Client: My target is an HPF/RaiA family ribosome-associated protein from a Gemmatimonadota bacterium, and my binder is a nanobody.

Target: MIPTRITAHGCEISSTVRTQAEGLAQRWPRFDPAVMEVSFVFGMEGRDHTSEAIVSRRRRQAVVASGQGPDFRVALDDLDCHMRRILRKDRQKRKDYRNS

Starting design: DVQLVESGGGLVNPGGSLRLSCAASGRSISSDGMGWFRQAPGKEREFVVAITWGGNTEDAVSLEGRFTISRDNAKNTVYLQINSLRPEDTAVYYCASVRRRRAYHFGDVDNYDYWGQGTLVTVSS

The predicted pose of the binder on its target:
């Protein structure tokens, strides 16, 4: 189980959103098994709901991703899309190095 | 755009502590990720510690937690606390900023858009 921290700045998040964030943190290791810990921050920028995650990794640089949307569920979905893409690119880069 | 100016460098004894400042002007950095990097003579610029726009922090594992970043948005300033100083910490220390964006690698020099001119820290041997 990946340790997960959740923080909110100037906003409140529901138990449903908290559960969604925790679920993402448990699924991201599929894309990079070096994932060790995830920290989320939620906030507001005007009317936009924002989310951020930092993913700490064993022996690799941490990855930061963010998302936004009309509610925190959409903000988390947007964050997940960006996080999965960067993690997949990192994995493909490692495969290419190994094969060359 | 944003201008970053580091200060607080100087000559220090081994085992001592030092606090560096990075003052920002031109715009607020409250929505930026901020990082500290350093460059020793003859070496490449390396990651020290960073803080995201949301307050998450990560440091270079090889530095054994001796470096702590903090932010004071009211003063538009970030700080680097350096403890248990060693001669190998001798370097020019740089402050850098990155605007919040979709995804990036936290300690990658190429991800930071704005840089200060640096402040020299010398640890006597």

How does the binder sit?

Consultant: Its CDR3 runs along a target strand, with the backbones of R102, Y104 and F106 hydrogen-bonded to those of target S66, V64 and A62. Between them, binder A103 and H105 face the target helix carrying H82, I86 and D90. CDR2 covers the sheet around target E52 and I54, and binder R100 forms a salt bridge with target E45. Numbering is sequential along each chain, with no antibody scheme. All structures and binding effects here are computed, and none has been measured.

Client: What happens to binding when the binder carries E to Q at position 58?

Consultant: It probably stays level. This CDR2 residue loses its hydrogen bond to target S56 but still rests against A62, suggesting that the bond is dispensable. The starting design remains our baseline.

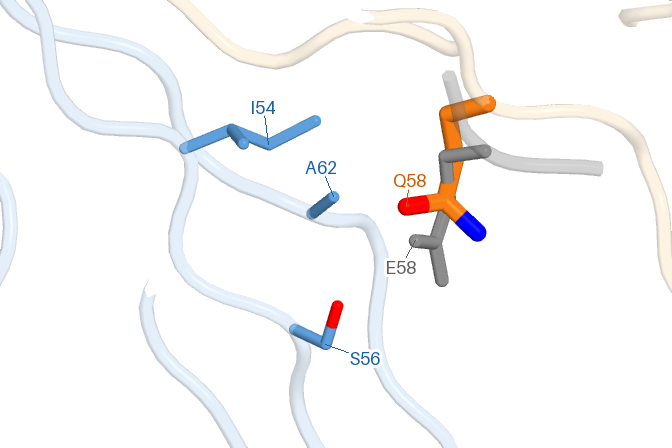
E to Q at position 58, with the old side chain gray, the new one orange, and target I54, S56 and A62 blue. These views use one predicted model apiece and draw its polar contacts as dashes; the discussion ignores those that don't recur across predictions.

Client: Should we expect improvement from W to F at position 53, Y to L at position 104 and H to G at position 105?

Consultant: No, expect a large decline, so the baseline stays. Glycine gives up the hydrogen bond to target D90 and most contact with I86, while binder F53 shifts toward target V64, A65 and S66. CDR3 also loses its backbone bonds to target S66. No single mutation can be assigned the blame.

Client: Is Y to L at position 104 alone tighter or looser than the baseline?

Consultant: Tighter, by prediction, and it becomes the baseline. Leucine keeps the backbone bond and packing with target V64, while binder W53 gains contact with target V64 and S66. The smaller side chain may let CDR2 settle closer.

Client: Does binding survive W to Y at position 53 intact?

Consultant: No, it is predicted to weaken, so tryptophan stays. W53 spans target E52, V64 and S66 and bonds to E52 through its backbone. Tyrosine retains only the packing against E52, and binder L104 stops packing against target V64. The broader ring probably covers this surface better.

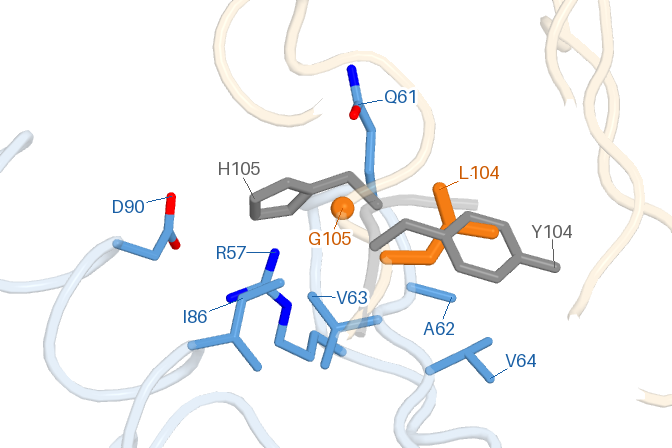
H to G at position 105 and Y to L at position 104, near target V64, I86 and D90.



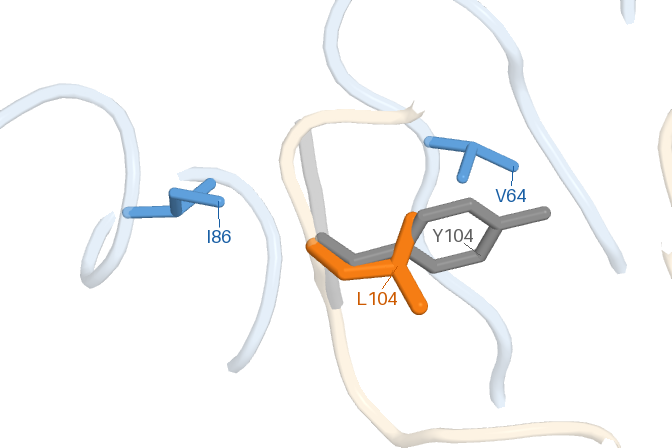
Y to L at position 104, with target V64 and I86.



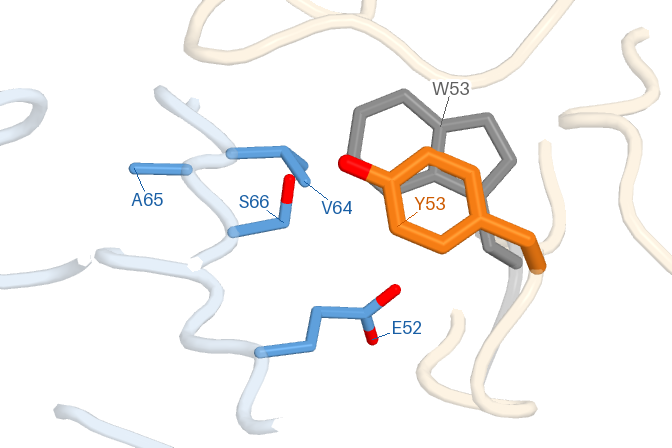
W to Y at position 53, with target E52, V64 and S66.

Client: What happens with H to N at position 105 and D to F at position 108?

Consultant: Binding probably improves, and both mutations join the baseline. Asparagine keeps the hydrogen bond to target D90, though it packs less. Binder D108 only grazed target Q61, whereas phenylalanine reaches target D96. Framework F47 also gains contact with target Q61. Either mutation could be responsible.

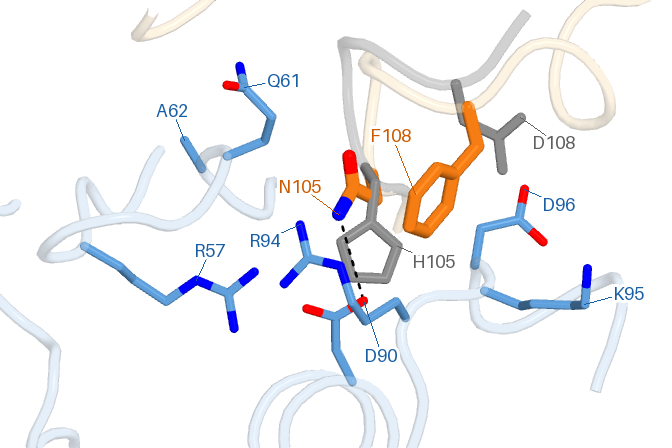
H to N at position 105 and D to F at position 108, near target Q61, D90 and D96.

Client: Would L to M at position 104 with D to S at position 110 improve the binder?

Consultant: No, expect no meaningful change, and neither is kept. Methionine makes the same backbone bond to target V64, and serine loses only a glancing contact with target N99.

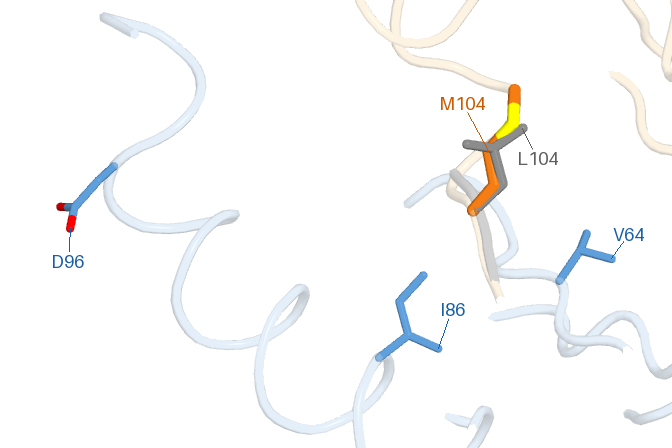
L to M at position 104, with target V64, I86 and D96.

Client: Is R to S at position 102 tighter or looser?

Consultant: Neither; predicted affinity matches the baseline, which stands. Serine preserves the backbone bond to target S66 and the contact with H82, so arginine's length and charge seem unnecessary.

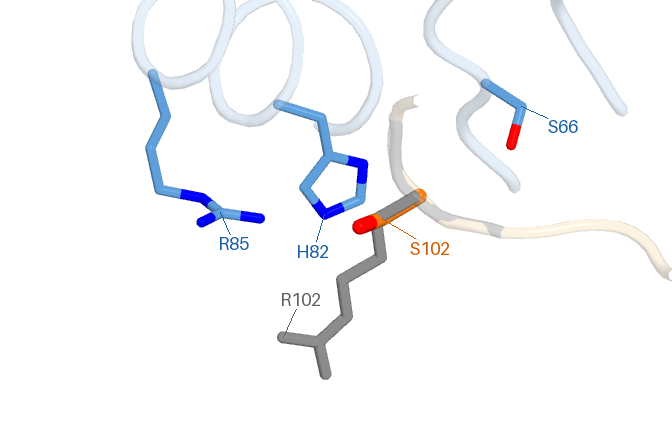
R to S at position 102, with target S66, H82 and R85.

Client: Does binding survive D to S at position 59?

Consultant: Yes, it is predicted to stay intact. This CDR2 residue loses a backbone hydrogen bond to target Q61, while binder V61 gains contact with that same loop residue, perhaps compensating. The baseline is unchanged.

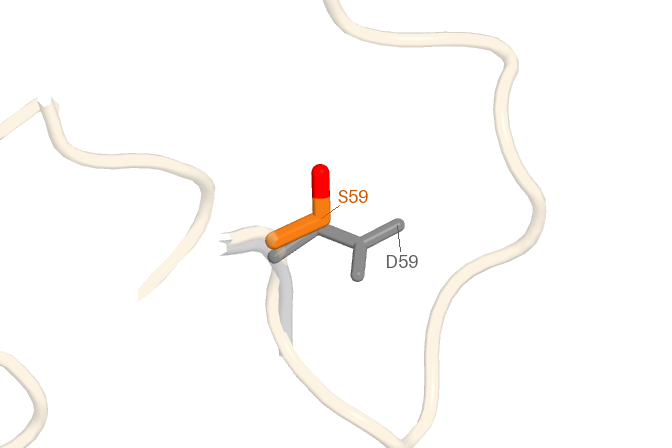
D to S at position 59, with no target residue near enough to draw.

Client: What does N to Q at position 56 do?

Consultant: Binding probably improves, making this the baseline. Glutamine keeps the hydrogen bonds to target S39 and E52, adds one to the S39 backbone, and extends its packing from I54 to S39 and V41. Binder T52 also meets target I54. The extra methylene plausibly brings the amide within better reach of its partners.

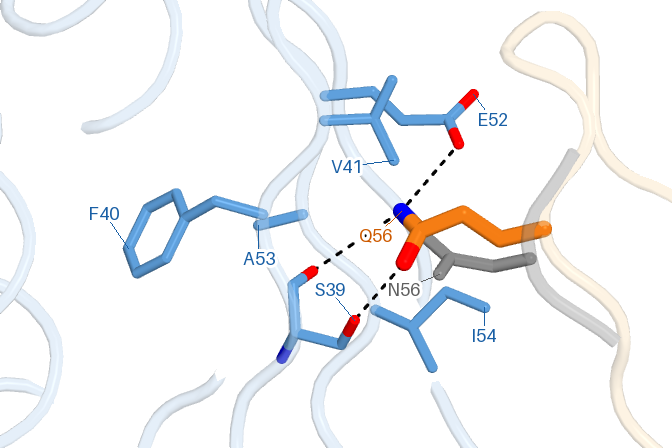
N to Q at position 56, with target S39, V41, E52 and I54.

Client: Should we expect a gain from R to D at position 102 and F to S at position 108?

Consultant: No, expect about the same binding, so the baseline holds. Despite the reversed charge, aspartate keeps the contacts with target S66 and H82. Serine drops the contact that F108 now makes with target K93, and binder N105 loses its bond to target D90. The contacts don't explain why those losses cost so little.

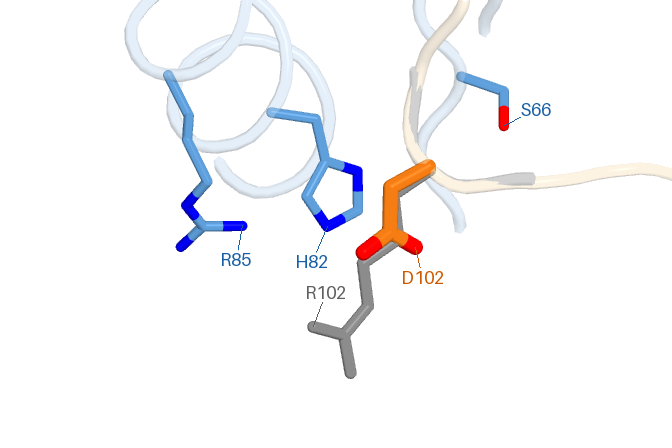
R to D at position 102, with target S66, H82 and R85.

Client: Is the design with E to G at position 58 and D to S at position 59 tighter or looser?

Consultant: Neither, in the predictions, and it isn't adopted. Glycine loses contact with target A62, while position 59 still only brushes target Q61. Both acidic side chains appear dispensable.

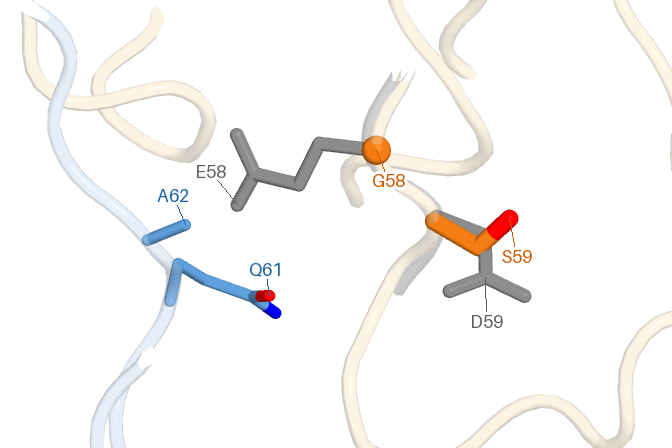
E to G at position 58 and D to S at position 59, near target Q61 and A62.

Client: Does binding survive A to V at position 103 with F to L at position 108?

Consultant: No, it is predicted to weaken greatly, and both are dropped. Valine keeps alanine's contacts with target A65, H82 and I86 and adds D96, but leucine leaves target K93 and binder N105 loses its bond to target D90. The previous design tolerates similar losses, so I suspect that branched valine crowds the space between strand and helix, though this design doesn't isolate it.

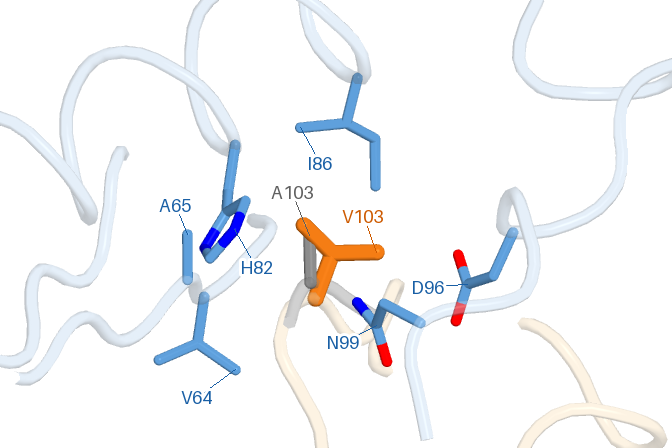
A to V at position 103, with target A65, H82, I86 and D96.

Client: What happens with G to H at position 54, E to Q at position 58 and F to N at position 108?

Consultant: Binding probably improves, and all three enter the baseline. Glycine offered only a backbone bond to target E52; histidine adds side-chain bonds to the acidic E45 and E52. Binder Q58 touches target I54 as well as A62, while binder N108 scarcely reaches target K93. The gain belongs to the combination.

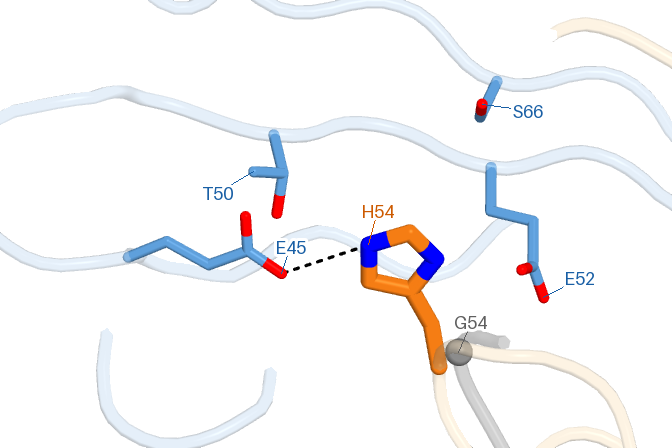
G to H at position 54, with target E45, T50 and E52.

Client: Would R to A at position 102 improve things?

Consultant: No, expect no real change, so arginine stays. Even alanine maintains the backbone bond to target S66 and contact with H82, again suggesting that the main chain does the work here.

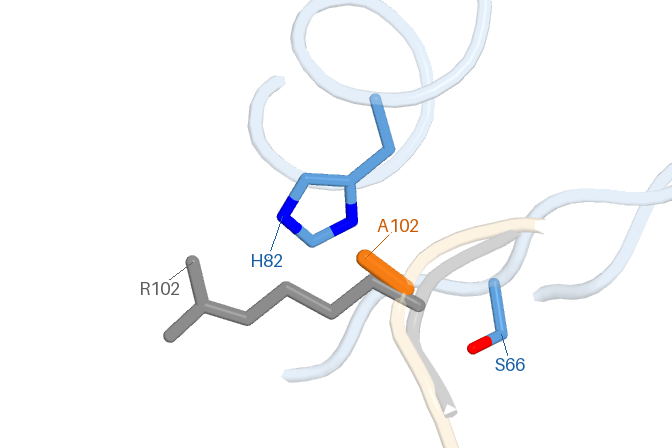
R to A at position 102, with target S66 and H82.

Client: Is binding tighter or looser with H to F at position 54, Q to R at position 56 and T to I at position 57?

Consultant: Looser, as modelled, so the baseline stands. Phenylalanine finds hydrophobic contacts with target V41, I54 and V64, and isoleucine makes no lasting contact. However, binder positions 52, 54 and 56 all lose their hydrogen bonds to target E52. A new salt bridge from binder R100 to that glutamate apparently cannot replace the network.

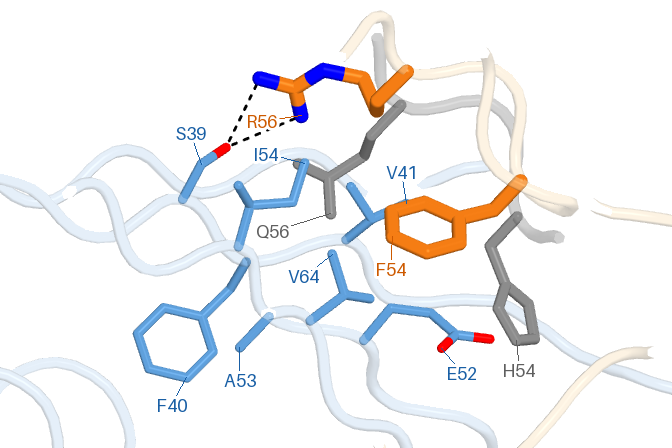
Q to R at position 56 and H to F at position 54, near target S39, V41, E52 and I54.

Client: Does binding survive H to L at position 54?

Consultant: Yes, it is expected to stay intact, with no change of baseline. Leucine loses the side-chain bonds to target E45 and E52 but keeps the backbone bond and lies against V41, T50, S51 and E52. Packing may offset the lost polar contacts.

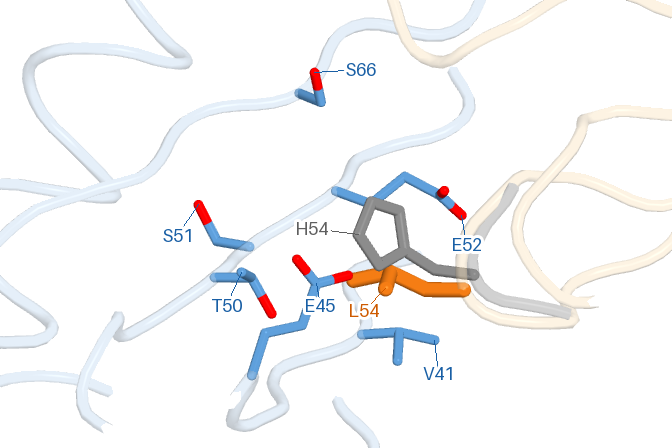
H to L at position 54, with target V41, E45, T50 and E52.

Client: What happens with H to G at position 54?

Consultant: Binding probably stays level, and the baseline keeps histidine. Glycine retains only the backbone bond to target E52, which seems sufficient. So histidine's extra bonds cannot simply be credited with the gain from the three mutations that included it.

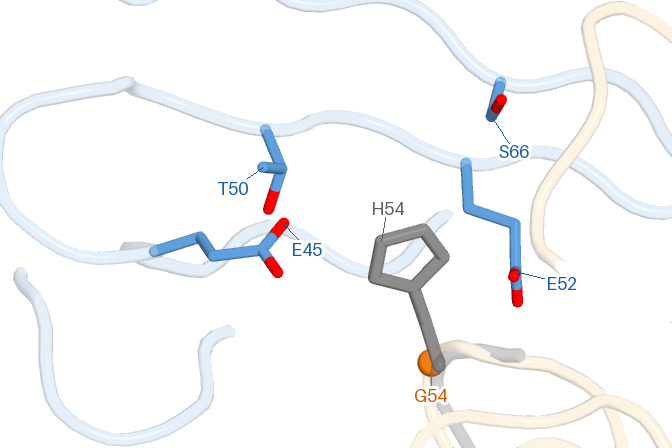
H to G at position 54, with target E45, T50 and E52.

Client: Should Q to H at position 56 improve the binder?

Consultant: No, expect a steep decline, so glutamine stays. Histidine still touches target V41 and I54 but loses the hydrogen bonds to S39 and E52. Binder H54 also loses its backbone bond to target E52. A rigid ring probably cannot place its polar atoms as the flexible amide does.

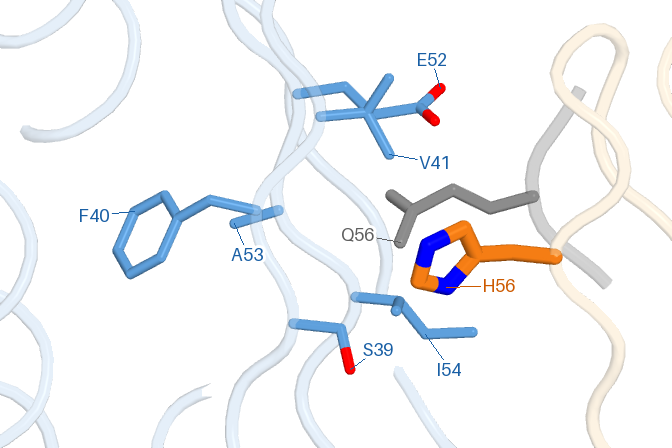
Q to H at position 56, with target S39, V41, E52 and I54.

Client: Is binding tighter or looser with T to S at position 52, Q to L at position 56 and A to Y at position 103?

Consultant: Much looser, by prediction, and none is kept. Serine holds the bond to target E52 but loses threonine's packing. Leucine's side chain cannot hydrogen-bond to target S39 or E52. Tyrosine extends to target H82 and R85, and binder F106 loses packing against target A62 and V63. Lost bonds and crowding could both contribute.

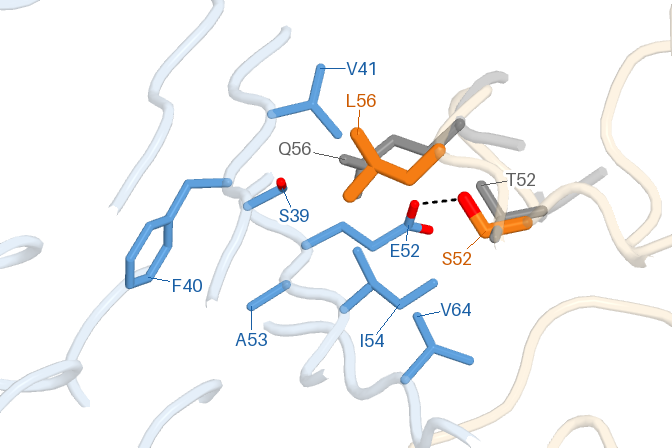
Q to L at position 56 and T to S at position 52, near target S39, E52 and I54.

Client: Which design is best overall?

Consultant: The current baseline, predicted to bind far better than the start, with a confidently modelled interface. Its net mutations are G to H at position 54, N to Q at position 56, E to Q at position 58, Y to L at position 104, H to N at position 105 and D to N at position 108.

Final design: DVQLVESGGGLVNPGGSLRLSCAASGRSISSDGMGWFRQAPGKEREFVVAITWHGQTQDAVSLEGRFTISRDNAKNTVYLQINSLRPEDTAVYYCASVRRRRALNFGNVDNYDYWGQGTLVTVSS

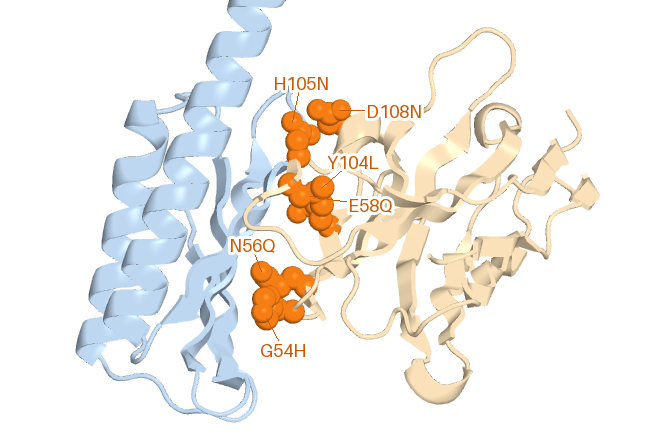
The final complex, with the target pale blue, the binder pale orange and the changed side chains as orange spheres.

Client: So what does this target want from a binder?

Consultant: The predictions favor a CDR3 whose backbone pairs with target A62, V64 and S66. Along it, they favor small alanine at 103, leucine or methionine at 104, and a polar group such as asparagine at 105 facing target D90. Binder F106 covers target I54 and V64, though no design varies it.

In CDR2, they favor broad tryptophan at 53 and hydrogen bonds to target E52 from T52, the backbone at 54 and especially glutamine at 56, which also reaches target S39. Binder positions 58, 59 and 102 are forgiving, and 54 accepts histidine, leucine or glycine.

They argue against shrinking the ring at 53 or replacing the amide at 56. Bulk at 103 and glycine at 105 also look risky, although that evidence comes only from combined mutations.